# Reshaping a minibinder against PorD

The binder covered a patch of short helices and loops on PorD, a pyruvate synthase subunit from Pyrococcus horikoshii. Aromatic and aliphatic side chains formed the middle of this surface, bordered by prolines, charged residues and accessible backbone groups.

Target sequence: AESPFKADIERAQKELTEKMTPGAIAYIPGSSVINKTGSWRVFKPEFHKDKCVRCFLCYIYCPEPAIYLDEEGYPVFDYDYCKGCGICANECPTKAIEMVREVK

Starting minibinder, 71 residues: FEEDRRRIIRRLREALARGAGSASREFIREVLREISEVMIRYILHGEDFDRPRLLEFAREAGALIRELRRQ

A model of the two together, with the target as the first chain:
């Protein structure tokens, strides 16, 4: 039996490929202005373990890094270092990571 | 999967050994995309899928990428 996530993963991969074709780079001027400590971020990644397929992409892509893998292979988010860039949420094939507004 | 894993790890180690200039942002982005494709293909189409093998690959590749970013 095929994974119930197969269609979702294939759709996400296709969308990623279309967005990331050569020459289609989204650069936001001023994003480096919000490149501050984690205490300055507006959005943080919220992890939904029930949707996670343990593909490890979020761990690999995180540039800080702020994501580590536990013994079972689930991501552990270190919010002290996370800058809220959203890469992990965008790369997650099952949308198990959602960027939510951080309320202090 | 095993052959793709070995090829990627070798490519990362060769880039690390060459030092500055071989770990451009474009290179890292391309390697990350290749890793993504291999991992997803293994999840979707691997007949002998073994999560510990995928995890070991992720940890190994991730460590090498983090070393490359430090250059």
């Amino acid at each position: 039996a095929e994974s119930p996530f197969k269609a979702d993963i294939e759709r996400a991969q296709k969308e990623l490929t279309e967005k990331m074709t050569p020459g289609a780079i989204a650069y936001i001027p001023g994003s480096s202005v919000i490149n501050k400590t984690g205490s300055w971020r507006v959005f943080k990644p919220e992890f939904h373990k029930d949707k996670c397929v343990r593909c490890f992409l979020c761990y690999i892509y995180c540039p800080e890094p702020a994501i580590y893998l536990d013994e079972e292979g689930y991501p552990v988010f270190d919010y002290d270092y996370c800058k809220g860039c959203g890469i992990c949420a965008n790369e997650c094939p099952t949308k198990a990571i959602e960027m939510v507004r951080e309320v202090k | 999967f095993e052959e793709d894993r070995r090829r990627i790890i070798r490519r990362l180690r060769e880039a690390l050994a060459r030092g500055a200039g071989s770990a451009s942002r474009e290179f890292i982005r391309e390697v990350l995309r290749e890793i993504s494709e291999v991992m997803i293909r293994y999840i979707l189409h691997g007949e002998d899928f073994d999560r510990p093998r995928l995890l070991e690959f992720a940890r190994e590749a991730g460590a090498l990428i983090r070393e490359l970013r430090r250059q």

Every structure and every shift in binding described here came from computation, and none was checked by experiment.

From binder helix 2, Leu32, Ile35, Ser36, Met39 and Ile43 lay across target Cys55, Phe56, Leu57, Ile60 and Tyr61. From helix 3, Arg51, Leu55 and Ala58 gathered around target Phe56, while binder Arg59, Arg66 and Arg69 hydrogen-bonded to the target's backbone. Each step applied its swaps to the running best, initially this starting binder.

## Step 1

Arg33Tyr + Arg51Asp + Leu55His gave a poorer predicted binder and was dropped. Binder Arg33 had only grazed target Tyr61, but Arg51 and Leu55 had both rested on target Phe56. Aspartate might have relieved the repulsion between Arg51 and target Arg54, though with less side chain to pack. The variant could not be placed reliably, so the cause remained uncertain.

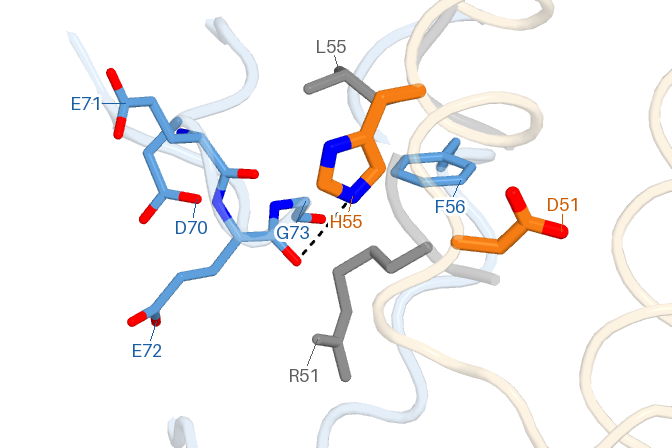
Leu55His and Arg51Asp near target Phe56 and Asp70 to Gly73, with the old binder laid onto the new pose, old side chains gray, new ones orange and target residues blue. These views use one predicted model apiece and draw its polar contacts as dashes; the text counts only contacts that most of the models share.

## Step 2

With Ser36Glu + Arg51Tyr + Leu55Arg, predicted affinity fell, and the starting design stayed. Binder Glu36 hydrogen-bonded to target Tyr61 but sat near the like charge of Glu91. The new Tyr51 and Arg55 found target backbone partners, yet position 55 gave up its packing against target Leu69 and Gly73, and binder Arg66 and Arg69 lost backbone bonds. These costs plausibly outweighed the new hydrogen bonds.

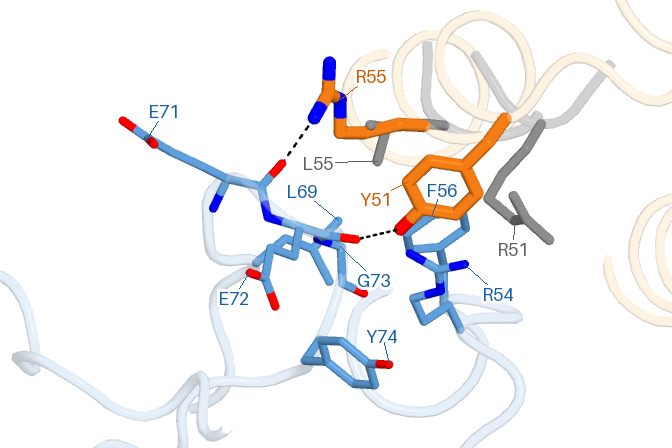
Arg51Tyr and Leu55Arg beside target Arg54, Phe56, Leu69 and Glu71 to Tyr74.

## Step 3

Leu32Trp + Leu54Ser + Arg66Met was predicted to destabilize the complex and was set aside. Binder Leu32 had sat against target Ile60 and Tyr61; the larger tryptophan lay on Tyr59 and Pro65 in a shifted pose. Binder Ser54 met target Phe56, while Met66 touched target Tyr68 but could not reproduce arginine's bonds to the backbone of Tyr59 and Ile67. Either the added bulk or the lost anchor could have moved the binder.

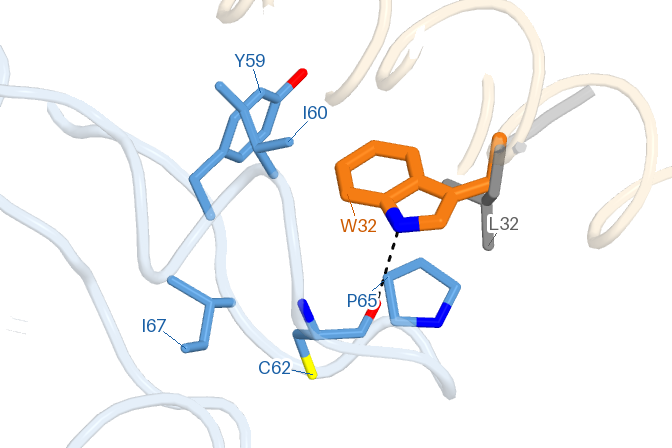
Leu32Trp near target Tyr59, Ile60, Cys62 and Pro65, with the old binder superposed on the new pose.

## Step 4

Ser36Arg + Ile40Leu + Leu44Phe left predicted affinity about where it was, and was not adopted. On helix 2, Arg36 reached beyond serine's range to form a salt bridge and a backbone hydrogen bond with target Glu91. Binder positions 40 and 44, previously without steady partners, both met target Pro93. The contacts did not explain why this broader interface brought no gain.

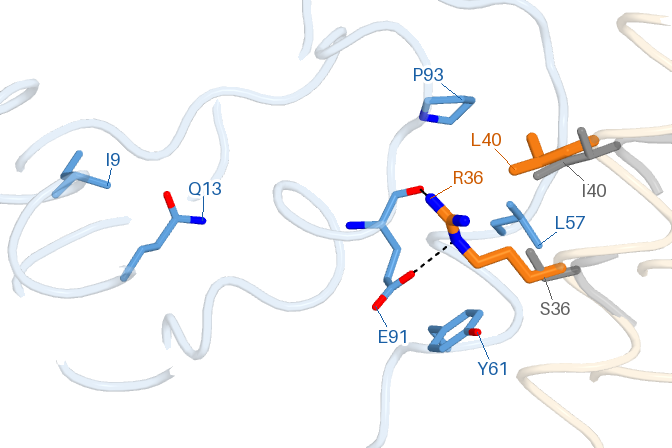
Ser36Arg and Ile40Leu with target Leu57, Tyr61, Glu91 and Pro93.

## Step 5

Ile40Ala + Arg51Gln + Arg69Phe made a far poorer predicted binder and was discarded. Binder Arg69 had lain against target Pro63 and bonded to the backbone of Cys62, a bond that a phenylalanine side chain cannot make. That loss may have mattered, but no dependable pose emerged, and the accompanying swaps could have contributed.

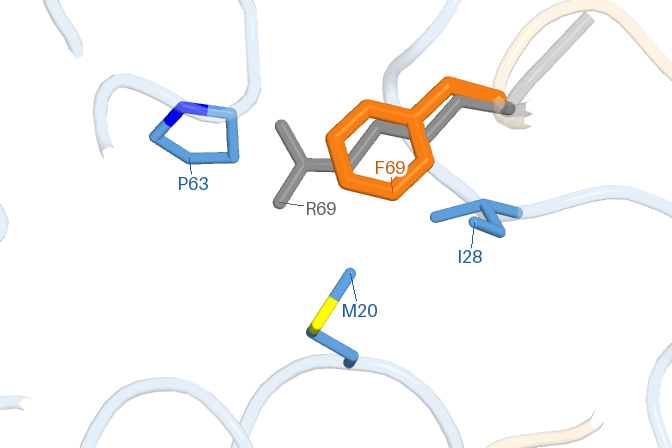
Arg69Phe near target Met20, Ile28 and Pro63, with the old binder overlaid on the new pose.

## Step 6

After Leu44Arg + Arg51Glu + Arg59Ile + Gly62Trp, predicted affinity fell steeply, so none was kept. Isoleucine could not supply the bonds from binder Arg59 to the backbone of target Leu69 and Asp70. Binder Gly62 had just brushed target Tyr59, perhaps leaving little room for tryptophan. Both explanations rested on the old contacts, since the new placement was uncertain.

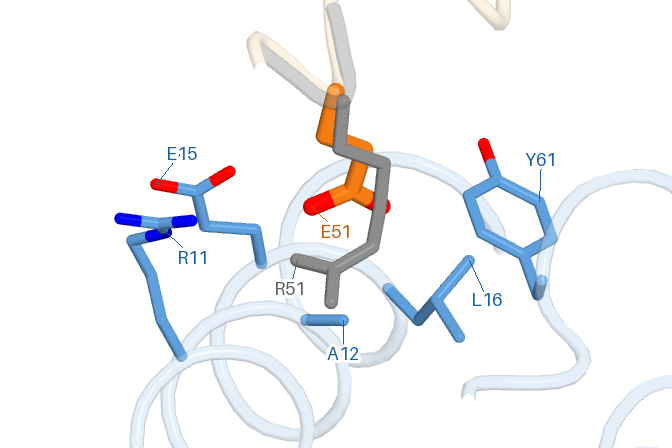
Arg51Glu near target Arg11, Glu15, Leu16 and Tyr61, with the old binder laid onto the new pose.

## Step 7

Ile40Leu + Arg59Tyr + Arg69Met was predicted to be harmful and went no further. The binder had no well-defined position on the target. Since Leu40 had been tolerated in step 4, suspicion fell on removing the helix 3 arginines that held the backbone of target Cys62, Leu69 and Asp70.

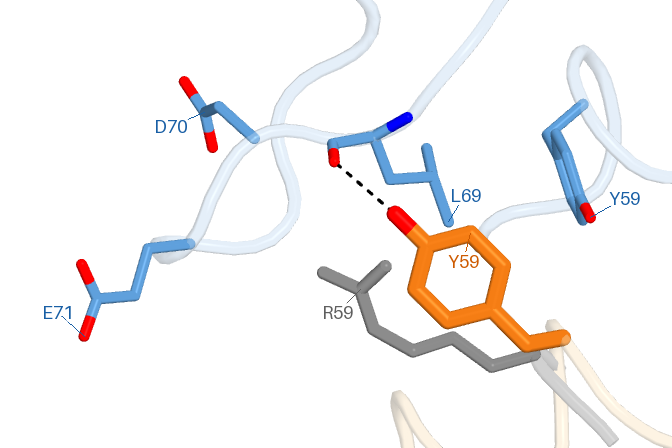
Arg59Tyr beside target Tyr59, Leu69, Asp70 and Glu71.

## Step 8

Ser22Gly + Ile40Leu + Leu44Phe + Arg51Tyr lowered predicted affinity, leaving the running best unchanged. Binder Tyr51 replaced a like-charge pairing with hydrogen bonds to target Arg54, Leu40 met target Leu57 and Pro93, and Phe44 met target Val53. However, binder Leu55 lost target Gly73, and Arg59 lost its bond to target Asp70. Gly22, in a binder loop outside the interface, may also have added unwanted flexibility.

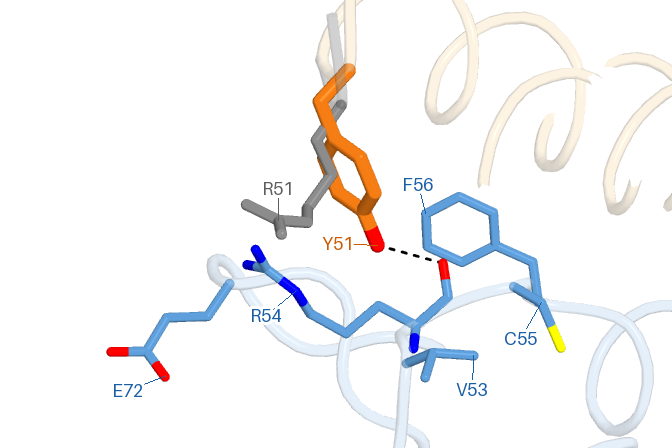
Arg51Tyr with target Val53, Arg54, Cys55 and Phe56.

## Step 9

Ile35Tyr + Ile40Asp + Leu54Asn was predicted to be harmless, but offered no advantage and was not retained. Binder Tyr35 preserved the contact with target Ile60, added Leu57 and bonded to the backbone of Cys55. Binder Asn54 met target Phe56, whereas Asp40 scarcely reached target Pro93. Losses elsewhere, including binder Met39 against target Phe56, may have offset the gains.

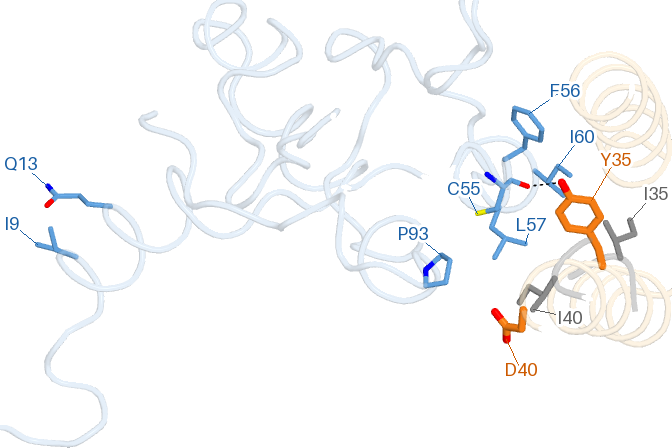
Ile35Tyr and Ile40Asp among target Cys55, Leu57, Ile60 and Pro93.

## Step 10

Met39Glu + Leu44Ile + Arg51Tyr produced a comparable predicted binder, and the running best stood. Despite its charge, binder Glu39 lay against target Phe56 and Leu57 as methionine had, presumably through its methylene groups. Binder Ile44 reached target Pro93 and Tyr51 bonded to the backbone of target Arg54, while binder Arg69 let go of target Cys62.

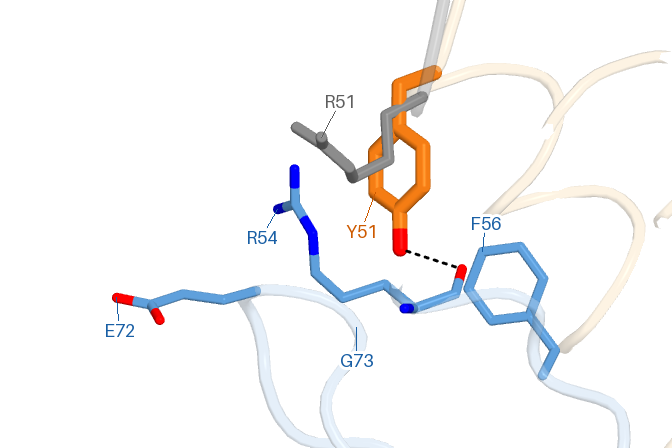
Arg51Tyr alongside target Arg54, Phe56, Glu72 and Gly73.

## Step 11

Met39Phe + Leu44Lys + Ala58Trp was predicted to destabilize the complex severely and was rejected. Binder Met39 and Ala58 had approached target Phe56 from different helices. Large rings at both positions probably overfilled that space, although there was no trustworthy pose to show it.

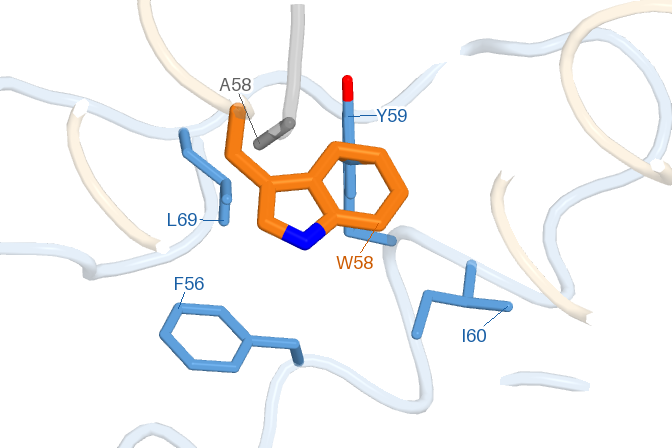
Ala58Trp with target Phe56, Tyr59, Ile60 and Leu69.

## Step 12

With Glu30Asp + Ser36Arg + Leu44Phe + Arg51Met, predicted affinity hardly moved, and nothing was carried forward. Binder Arg36 again paired with target Glu91, and Phe44 covered target Val53, Pro93 and Thr94. Binder Met51 kept the packing against target Arg54 and Phe56 without arginine's charge, while Asp30 had no steady partner. Binder Met39 lost target Phe56, possibly cancelling some benefit.

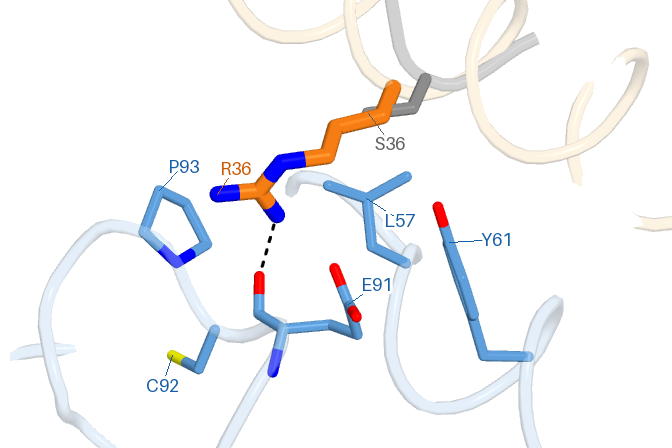
Ser36Arg near target Leu57, Tyr61 and Glu91.

## Step 13

Ala15Pro + Ile40Leu + Leu44Ile was predicted to be neutral and was passed over. Binder Leu40 and Ile44 both reached target Ile9, with Leu40 also touching Pro93, but binder Glu47 came near the like-charged target Glu2. Pro15 lay in helix 1, off the interface, where proline's tendency to break helices exacted no obvious net cost.

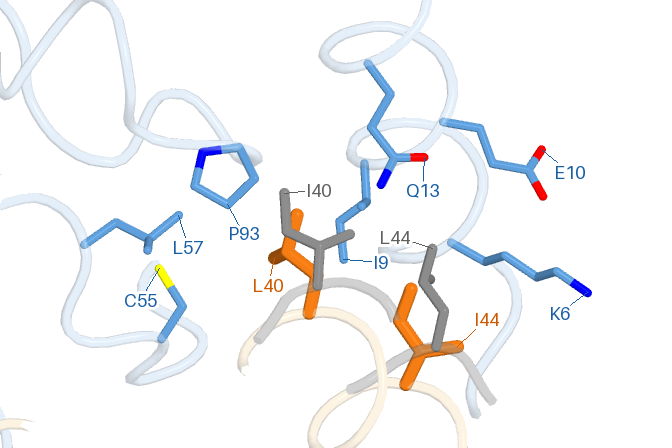
Leu44Ile and Ile40Leu beside target Ile9, Leu57 and Pro93.

## Step 14

Ile40Ser + Ala58Phe + Arg69Trp sent predicted affinity sharply down and was abandoned. The new arrangement could not be modelled with confidence. Binder Ala58 had fitted against target Phe56, and Arg69 had held the backbone of target Cys62, so crowding and a lost hydrogen bond were both plausible, echoing steps 11 and 5.

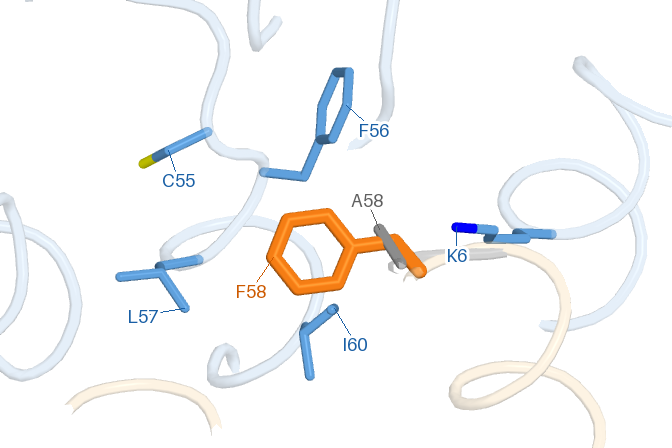
Ala58Phe near target Cys55, Phe56, Leu57 and Ile60, with the old binder superposed on the new pose.

## Step 15

Ser36Arg + Arg51Met + Arg53Glu gave a slightly better predicted binder, which became the running best. Binder Arg36 lay along target Leu57 and Tyr61 and formed the salt bridge with Glu91. Binder Met51 offered target Arg54 and Phe56 an uncharged neighbour, and Arg59 gained packing against target Leu69. Arg36 and Met51 had also appeared together in step 12 without a gain, so the surrounding swaps apparently mattered. Binder Glu53 had no steady target contact, suggesting that any contribution from it was indirect.

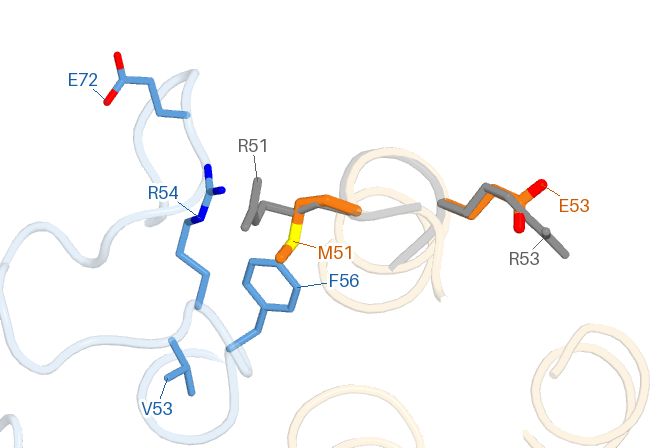
Arg51Met and Arg53Glu with target Val53, Arg54, Phe56 and Glu72.

## Step 16

Tyr42Glu + Leu44Phe + His45Gly was predicted to stabilize the complex slightly, and all three swaps were carried forward. In the running best, binder Leu44 already touched target Pro93; the broader phenylalanine extended to Thr94. Binder Ile40 gained target Pro93 and Ala58 gained target Ile60, though Met39 lost target Phe56. Neither Glu42 nor Gly45 engaged the target steadily. Phe44 suited this loop, but earlier sets containing it had not improved, so it could not take sole credit.

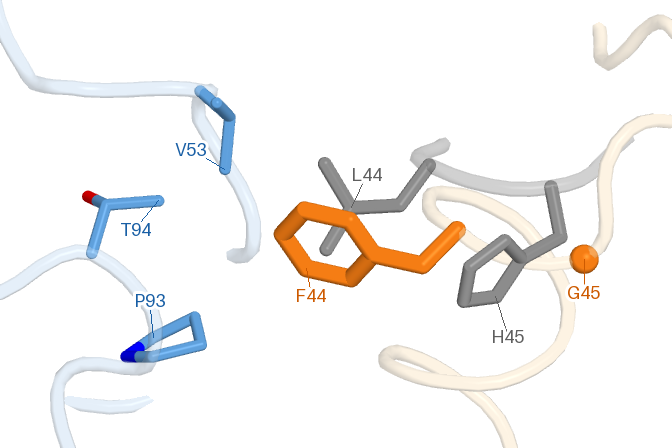
Leu44Phe and His45Gly beside target Val53, Pro93 and Thr94.

## Step 17

With Phe1Pro + Ser22Ala + Phe49Tyr + Pro52Ala, predicted affinity rose greatly, and the variant became the running best. None of these positions held a steady target contact before or after, and the return of binder Met39 to target Phe56 hardly explained so large a change. Positions 1, 22 and 49 lay in binder loops, and 52 in helix 3. Replacing proline with alanine may have steadied that helix beside Met51, but no variant isolated the effect.

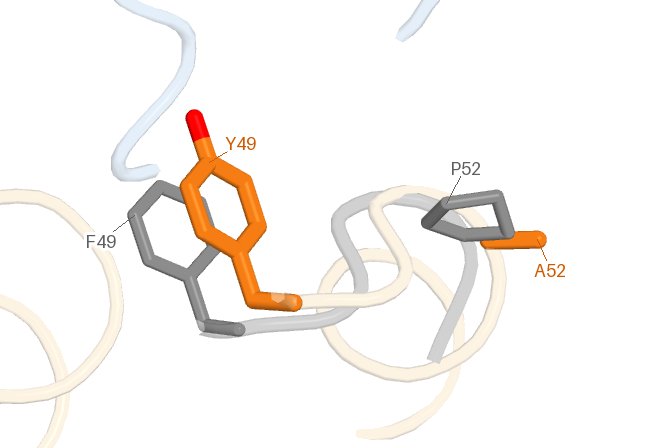
Phe49Tyr and Pro52Ala, with no target residue near enough to be drawn.

## The resulting design

The overall best combined the swaps of steps 15, 16 and 17. It was a far better predicted binder than the start, with a confidently modelled interface.

Final sequence: PEEDRRRIIRRLREALARGAGAASREFIREVLREIREVMIREIFGGEDYDMAELLEFAREAGALIRELRRQ

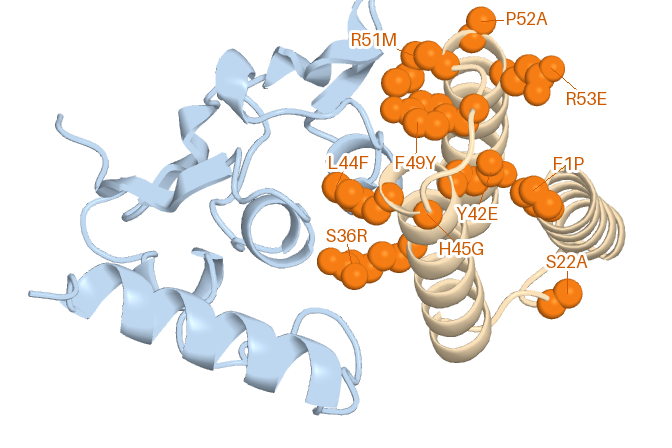
The whole final complex, with the target pale blue, the binder pale orange and side chains that differ from the start as orange spheres.

## What this surface wanted

The predictions favored a hydrophobic centre, with binder Leu32, Ile35, Met39, Ile43, Leu55 and a small Ala58 covering the patch around target Phe56, Leu57 and Ile60. Tyr35 and Glu39 were tolerated in combinations that brought no gain. At the edge, the best design used Arg36 against target Glu91, an uncharged Met51 beside target Arg54, and Ile40 and Phe44 over target Pro93. The largest predicted gain came from swaps outside the interface, so the supporting scaffold also deserved attention.

Because swaps always came in groups, the warnings were inferences. The predictions favored keeping binder Arg59, Arg66 and Arg69 as long hydrogen-bond donors to the target's backbone, since every set replacing any of them fared worse. They also disfavored sets that placed a large ring at binder position 32, 58 or 62, histidine or arginine at 55, or aspartate, glutamate or glutamine at 51.